Client: The target is a Letm1 RBD domain-containing protein from Hypocreomycetidae.

Target sequence: MVGAHVKGNLRMVFLDGDDRLLRRDGGLAALEPEEVRIACAERGVDVLGKGDGELRQRLGDWLRLTADEDPADRRRRMTVLLTTRVDNWPTTSNFALPEWHL

Starting nanobody, numbered sequentially: QVQLQESGGGLEQAGDSLRLSCAASGLTISTYTMGWFRQAPGKEREFVAYIRREIDSTYYTNSVKGRFTISRDNAKNTVYLQMNSLKPEDTAVYYCARLRPDYPAYRLKGYDYWGQGTQVTVSS

Folding the sequences together gives this model.
Amino acid sequence: MVGAHVKGNLRMVFLDGDDRLLRRDGGLAALEPEEVRIACAERGVDVLGKGDGELRQRLGDWLRLTADEDPADRRRRMTVLLTTRVDNWPTTSNFALPEWHL
Amino acid sequence: QVQLQESGGGLEQAGDSLRLSCAASGLTISTYTMGWFRQAPGKEREFVAYIRREIDSTYYTNSVKGRFTISRDNAKNTVYLQMNSLKPEDTAVYYCARLRPDYPAYRLKGYDYWGQGTQVTVSS
Repeated sequence: MVGAHVKGNLRMVFLDGDDRLLRRDGGLAALEPEEVRIACAERGVDVLGKGDGELRQRLGDWLRLTADEDPADRRRRMTVLLTTRVDNWPTTSNFALPEWHL
Repeated sequence: QVQLQESGGGLEQAGDSLRLSCAASGLTISTYTMGWFRQAPGKEREFVAYIRREIDSTYYTNSVKGRFTISRDNAKNTVYLQMNSLKPEDTAVYYCARLRPDYPAYRLKGYDYWGQGTQVTVSS
């Protein structure tokens, strides 16, 4: 649907911007546990009942797997992760990317 | 001059509903992530919910998820917190706040303008 597609694209633009600020400002070590929990939830991680150490690992995986110099490729990577259950996220950054992104 | 003014607090019974308002002046709320926080007696201020700038996506702390709804009316330059199924544990002073634009949405330390608060009291 056109409206849903536009909102999905803007969401990823805002997530990418937030991630760039996080990388600039000291990465995961700068965040308090509640902040890590919020960041995870926004990125499709089920946070209910999860401890801080596990959530930091998941957010770290997100940041590593979505890293790219090209903004379009960062969004393609985010698309893969947002459409994949956390337990099935790629283990390395060389996973296949779609020709499109949300 | 930026001002955030909360209103709508009061004394309610458990199970009741209440809507809080946060009227803004000196800033355009649609361009900022806006949040609600609360502080119960003897406790530290805690995050309740935020609504992201422009796209209006929301996030809620677990204890209010499913019961509270944050929204905004850009024409009235006002943020709302609809509070349903109130519990005594919701008793607190509720604060509206603005997130600095150079902070990620999840950065709770990034809220730089705060209202004066409105008291919500929920009896059993």

Consultant: All the structures and binding effects here are computed predictions, not experimental measurements.

Client: What does Tyr103Asn + Arg107Glu do to the nanobody?

Consultant: The pair is predicted to be strongly deleterious, with no reliable bound arrangement. In the starting design, our reference, CDR3's Tyr103 only grazes the target, but Arg107 forms a salt bridge with target Glu35, touches Leu31 and hydrogen-bonds to the Ala30 backbone. Glutamate there would plausibly be repelled, though neither mutation is isolated.

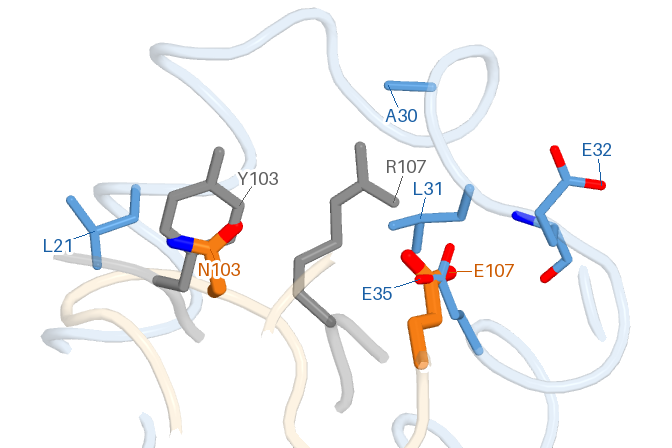
Arg107Glu and Tyr103Asn overlaid on the reference pose near target Leu21, Leu31 and Glu35, with old side chains gray, new ones orange and target residues blue. Only one of the repeated predictions is pictured each time, with dashes for its possible hydrogen bonds; only those that persist from model to model count as bonds in the text.

Client: And Tyr106Asp?

Consultant: It is predicted to be strongly deleterious. Tyr106 lies against target Leu22, Leu31, Ile38 and Ala39 and hydrogen-bonds to the Asp18 backbone. The aspartate candidate has no dependable pose, probably because burying a charge in that hydrophobic pocket is costly.

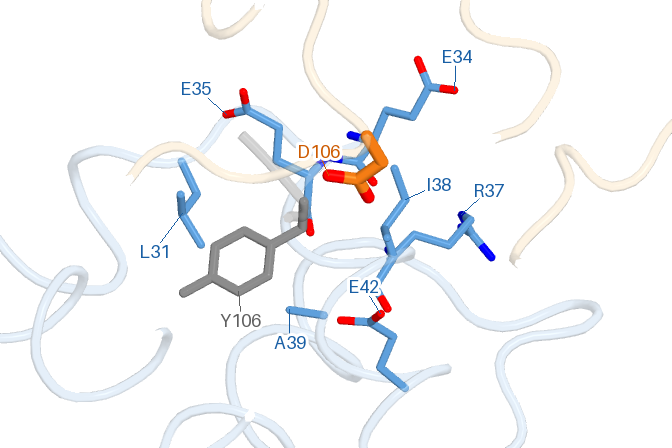
Tyr106Asp overlaid on the reference pose near target Leu31, Ile38 and Ala39.

Client: How about Arg53Trp + Tyr106Arg?

Consultant: Again the prediction is strongly deleterious, and the binding mode is uncertain. The candidate replaces CDR2's Arg53, which rests against target Phe14, and puts a positive charge where Tyr106 fills the pocket. I suspect the charge, but the mutations come together.

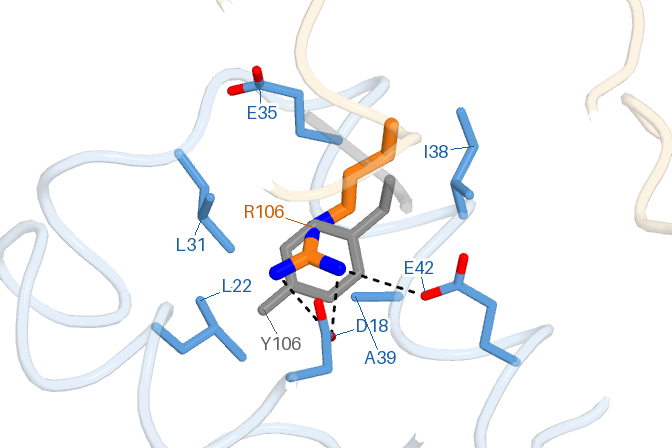
Tyr106Arg with target Leu22, Leu31, Ile38 and Ala39.

Client: What about Arg53Trp + Leu99Asn?

Consultant: That is predicted to be deleterious. Trp53 loses arginine's contact with target Phe14, while CDR3 position 99 has no stable target contact before or after. The binder also loses Tyr106's contact with target Leu22 and Lys109's salt bridge to target Glu32, so Leu99 might support the loop's shape.

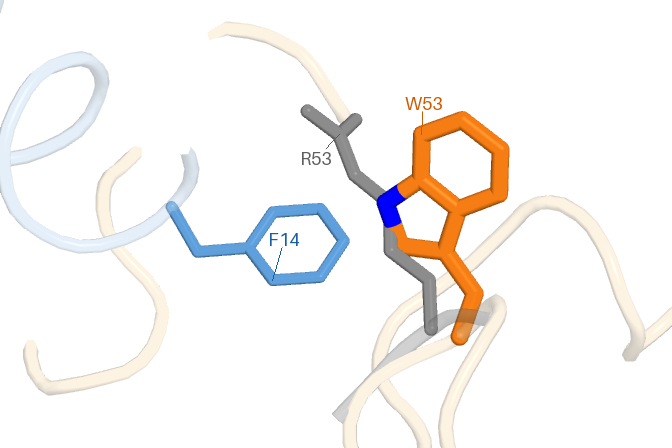
Arg53Trp beside target Phe14.

Client: What happens with Tyr50Lys?

Consultant: This mutation is predicted to be beneficial, and the candidate becomes the reference. In CDR2, Tyr50 touches target Ile38 and hydrogen-bonds to Glu42; lysine trades those for a salt bridge with Glu42, which likely suits this acidic spot better. Binder Ile55 also reaches target Lys7 and Arg11, and binder Thr61 hydrogen-bonds to target Glu34.

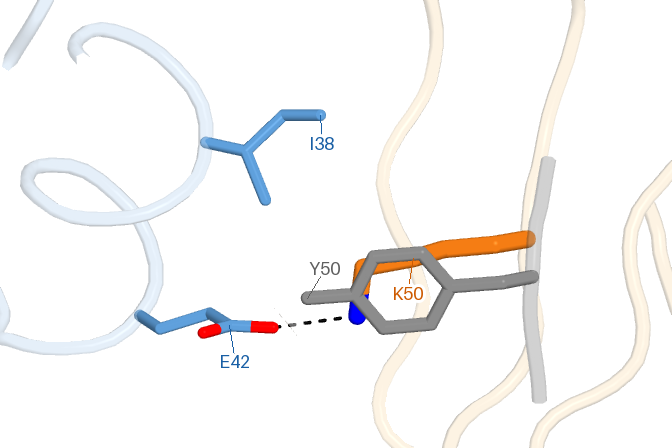
Tyr50Lys with target Ile38 and Glu42.

Client: How does Leu99Asn + Asp102Gly compare?

Consultant: It is predicted to be strongly deleterious, which the contacts don't explain. Position 99 stays clear of the target, and position 102 only brushes target Leu21 either way. A less well-organized CDR3 is one possibility.

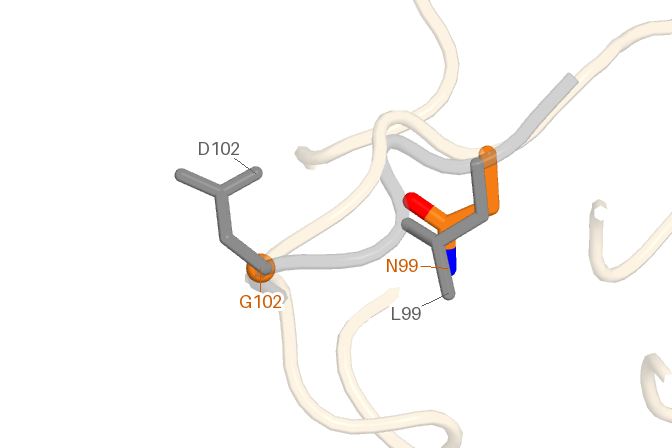
Asp102Gly and Leu99Asn, with no target residue close enough to draw.

Client: And Arg53Glu + Tyr106Gly?

Consultant: Together they are predicted to be neutral, so the reference stands. Glu53 keeps the contact with target Phe14, while Gly106 gives up the ring's packing and hydrogen bond and only skims target Glu35, Ile38 and Glu42. Binder Asp102 gains a backbone hydrogen bond with target Arg24, but the recent Ile55 and Thr61 contacts disappear. Vacating the pocket seems less costly than putting a charge in it.

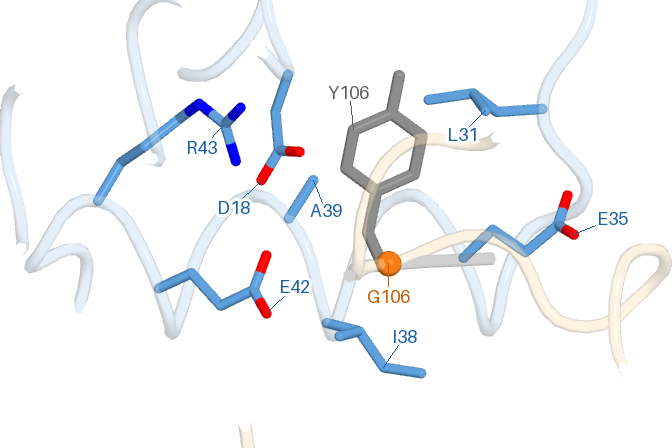
Tyr106Gly with target Leu31, Glu35, Ile38 and Glu42.

Client: What does Lys50Tyr + Arg53Trp give?

Consultant: A neutral prediction, and we keep Lys50. Tyrosine restores its contact with target Ile38 and hydrogen bond to Glu42 in place of the salt bridge, while Trp53 lets go of target Phe14. The binder's contacts from Ile55 to Arg11 and Thr61 to Glu34 also go. Since reverting position 50 should cost something, Trp53 may compensate in a way the contacts don't show.

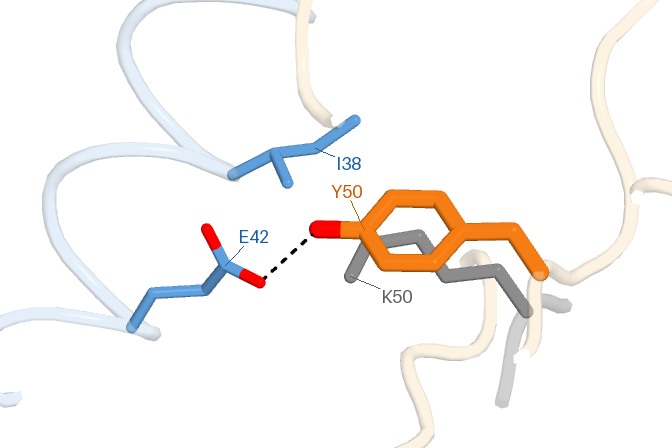
Lys50Tyr with target Ile38 and Glu42.

Client: What about Glu54Asp + Tyr106Ser?

Consultant: This pair is also predicted to be neutral. CDR2's Asp54 touches target Phe14 as glutamate does. Ser106 retains only Ile38 and Ala39 of the target's pocket, while binder Pro104 picks up target Leu22, perhaps making up some of the loss. A small, uncharged residue again seems tolerable at 106.

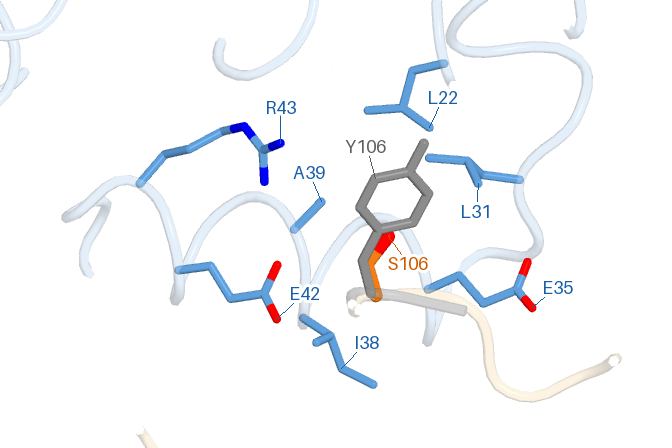
Tyr106Ser with target Leu22, Leu31, Ile38 and Ala39.

Client: And Lys109Arg?

Consultant: The predicted effect is neutral, so lysine stays. In this reference, CDR3's Lys109 only grazes target Glu35, whereas arginine forms a salt bridge with Glu32. Both offer positive charge to an acidic patch, and the extra bridge brings no evident advantage.

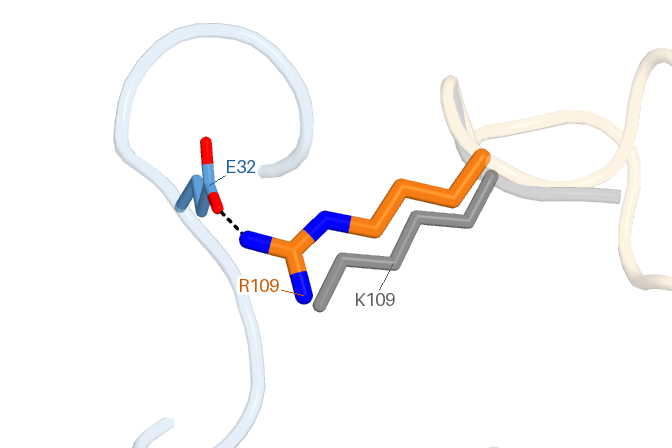
Lys109Arg beside target Glu32.

Client: How does Ala105His fare?

Consultant: It is predicted to be deleterious. Histidine keeps this CDR3 position's backbone hydrogen bond to target Asp18 and adds side-chain packing and hydrogen bonding there. However, binder Arg52 loses its salt bridge to Asp18, and Tyr106 its bond to that residue's backbone. The larger side chain seems to displace its neighbors.

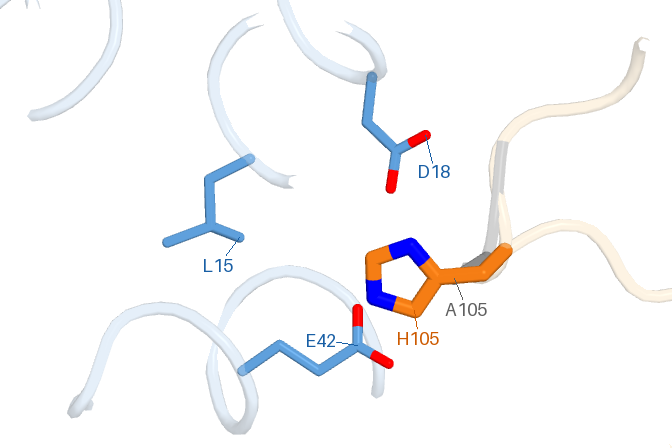
Ala105His with target Leu15, Asp18 and Glu42.

Client: What about Tyr59Trp + Leu108Gly?

Consultant: The combination is predicted to be strongly deleterious, and the nanobody binds in a different pose. In the reference, CDR2's Tyr59 lies along target Arg37, Ile38 and Ala41 and hydrogen-bonds to Glu34. CDR3's Leu108 covers target Glu34, Glu35 and Ile38, with a backbone hydrogen bond to Glu35. Trp59 instead meets target Ala29, Glu32 and Pro33, while Gly108 just brushes Asp18. Either mutation could loosen the hold on the helix carrying Ile38.

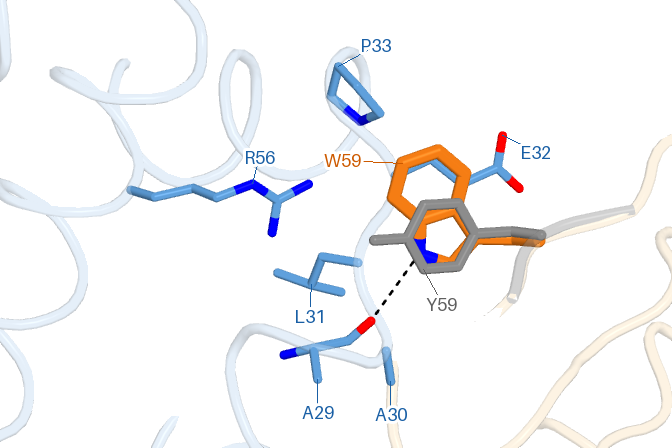
Tyr59Trp near target Ala29, Glu32 and Pro33, with the old binder overlaid on the new pose.

Client: And Pro104Val?

Consultant: That is predicted to be strongly deleterious. Pro104 sits against target Asp18 and Leu21, which valine hardly reaches, and binder Tyr106 loses its hydrogen bond to the Asp18 backbone. Proline's rigidity probably holds this part of CDR3 in shape.

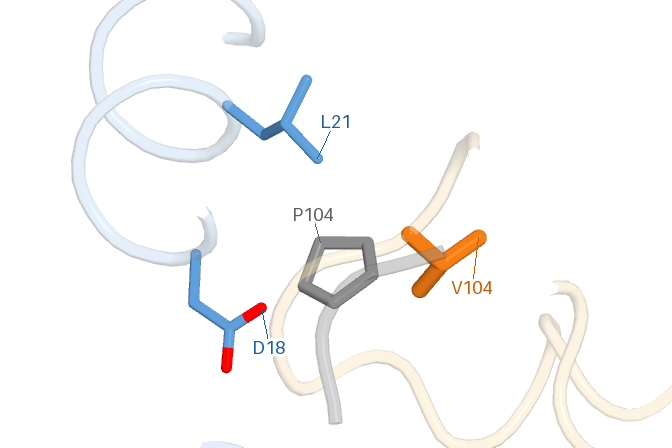
Pro104Val with target Asp18 and Leu21.

Client: What does Arg53Trp + Ala105Ser do?

Consultant: The pair is predicted to be beneficial, and both mutations enter the reference. Ser105 keeps the backbone hydrogen bond to target Asp18 and adds a hydrogen bond to Glu42, apparently fitting where histidine is too bulky. Binder Tyr106 gains a bond to the target's Leu22 backbone, although Arg52 loses its salt bridge with Glu42. Trp53 has no lasting target contact, yet the gain can't be assigned to serine alone.

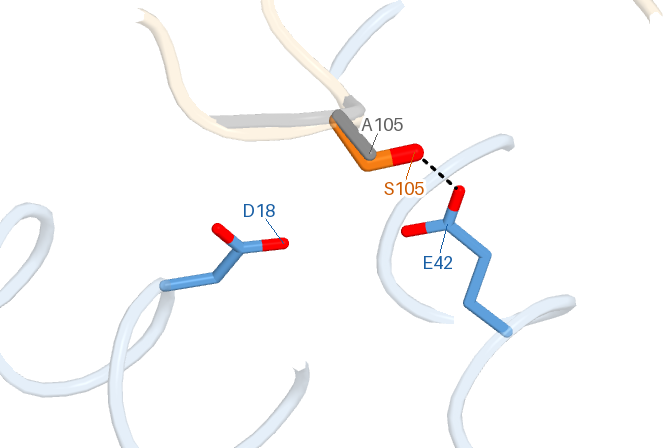
Ala105Ser with target Asp18 and Glu42.

Client: How about Ser57Thr?

Consultant: Neutral is the prediction, and serine stays. Neither residue at this CDR2 position engages the target consistently, and a new contact between binder Asn62 and target Arg37 makes no evident difference.

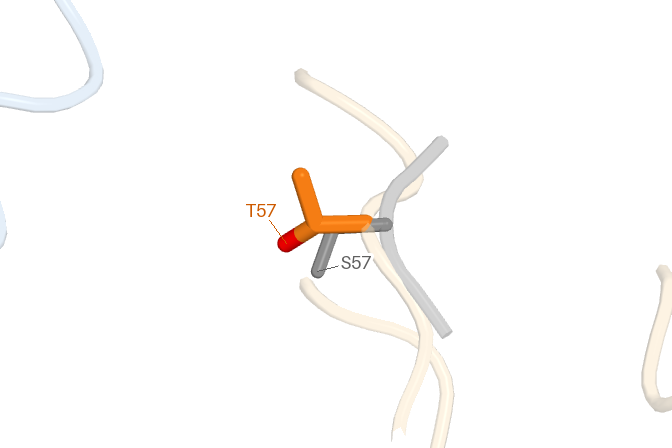
Ser57Thr, with no target residue close enough to draw.

Client: And Tyr106Arg by itself?

Consultant: It is predicted to be strongly deleterious. Tyrosine's pocket contacts and its bonds to the target's Asp18 and Leu22 backbones give way to a complex with no trustworthy pose. Although the surrounding target surface is acidic, the pocket itself appears to reject either charge.

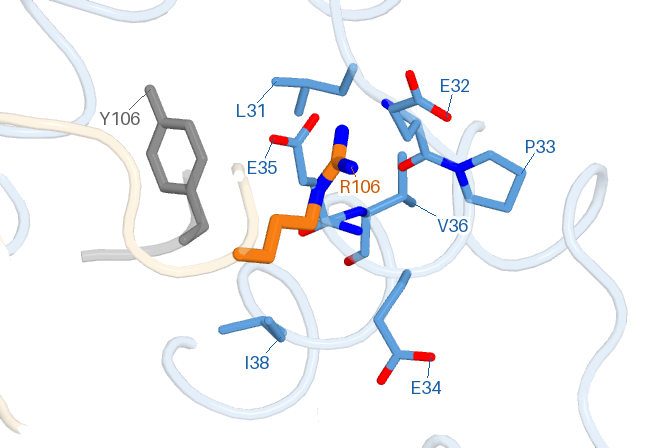
Tyr106Arg overlaid on the reference pose near target Leu31, Glu35 and Ile38.

Client: What happens with Tyr103Thr + Tyr106Phe?

Consultant: This candidate is predicted to be beneficial and becomes the reference. Phe106 keeps the packing with target Asp18, Leu22, Leu31, Ile38 and Ala39, without tyrosine's hydrogen bonds. Thr103 lightly touches target Asp18 and Leu21, where Tyr103 has no stable contact. Elsewhere, binder Trp53 meets target Phe14, Asp102's backbone bonds to Arg24, and Ser105 switches its hydrogen bond from Glu42 to Asp18, while Tyr59 releases Glu34 and Arg37. A nonpolar ring plausibly suits the pocket, but Thr103 may share the credit.

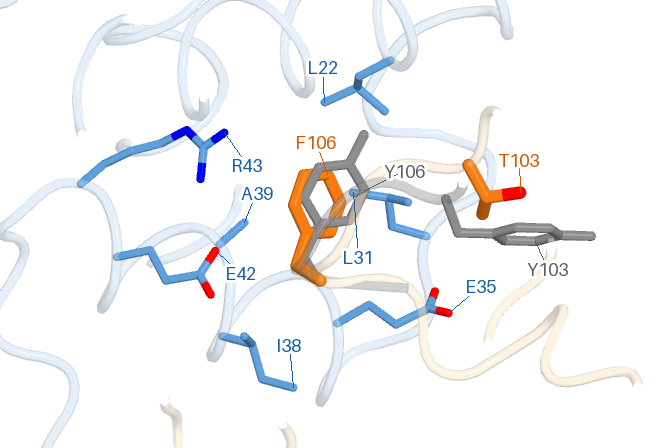
Tyr106Phe and Tyr103Thr with target Leu22, Leu31, Ile38 and Ala39.

Client: And Phe106Asp?

Consultant: The prediction is strongly deleterious, with no credible pose. Aspartate removes the ring from among target Leu22, Leu31, Ile38 and Ala39. Since candidates with glycine or serine here hold up, charge is the likelier problem than lost bulk.

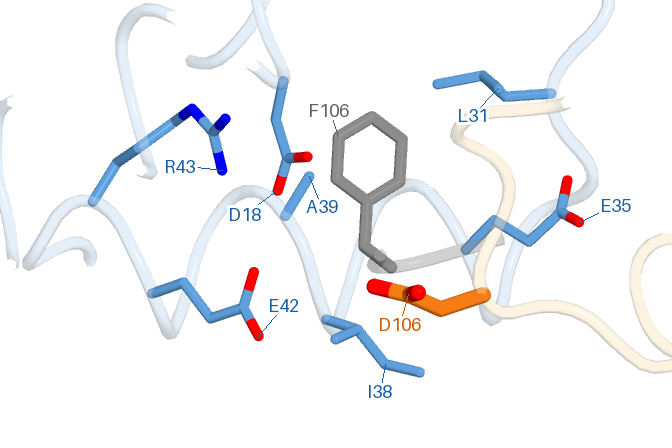
Phe106Asp overlaid on the reference pose near target Asp18, Leu31, Ile38 and Ala39.

Client: What about Arg52Asn + Leu108Lys?

Consultant: They are predicted to be neutral, leaving the reference unchanged. Asn52 exchanges arginine's salt bridge to target Asp18 for contact with Phe14 and a hydrogen bond to Glu42. Lys108 trades leucine's packing for salt bridges with target Glu32 and Glu34, keeping the backbone bond to Glu35. Binder Trp53 and Glu54 lose target Phe14, while Ser105 gains it. The gains and losses seem to cancel.

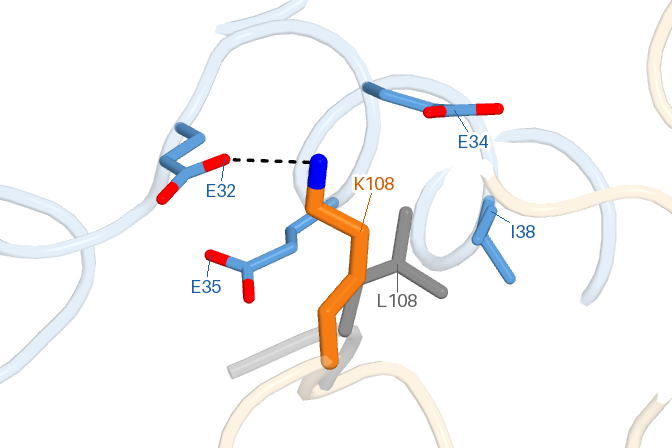
Leu108Lys with target Glu32, Glu34, Glu35 and Ile38.

Client: Which design comes out best overall?

Consultant: The one carrying Tyr50Lys + Arg53Trp + Tyr103Thr + Ala105Ser + Tyr106Phe. It is predicted to be far better than the start, with a confidently modelled interface.

Final sequence: QVQLQESGGGLEQAGDSLRLSCAASGLTISTYTMGWFRQAPGKEREFVAKIRWEIDSTYYTNSVKGRFTISRDNAKNTVYLQMNSLKPEDTAVYYCARLRPDTPSFRLKGYDYWGQGTQVTVSS

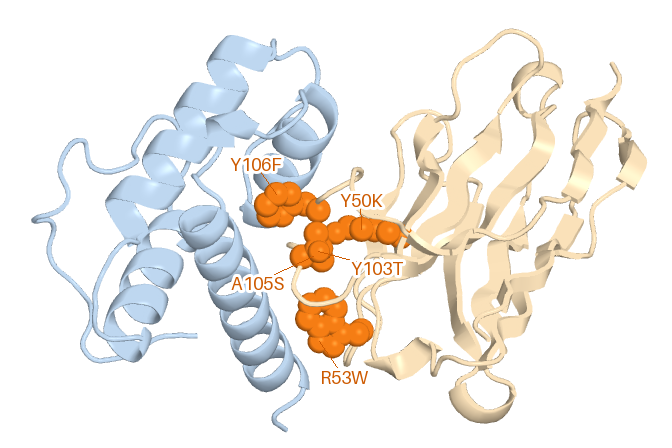
The whole final complex, with the target pale blue, the binder pale orange and side chains that differ from the start shown as orange spheres.

Client: So what does this target want from a binder?

Consultant: The predictions favor an uncharged residue at binder position 106, in the pocket formed by target Leu22, Leu31, Ile38 and Ala39. The best design uses phenylalanine, though small residues are tolerated in paired mutations. Nearby, they favor proline at 104 and a small residue such as serine at 105, against target Asp18.

Around that center, positive binder side chains meet the target's acids: Lys50 with Glu42, Arg52 with Asp18, Arg107 with Glu35 and Lys109 with Glu32. The binder's framework Phe47 joins Tyr59 and Leu108 in covering target Ile38, while Trp53, Glu54 and Ile55 cover target Phe14. Positions 52 and 108 can accept asparagine and lysine together.

The predictions argue against aspartate or arginine at 106, histidine at 105 and valine at 104. On the weaker evidence of paired mutations, they also discourage glutamate at 107, asparagine at 99, glycine at 102, and tryptophan at 59 with glycine at 108.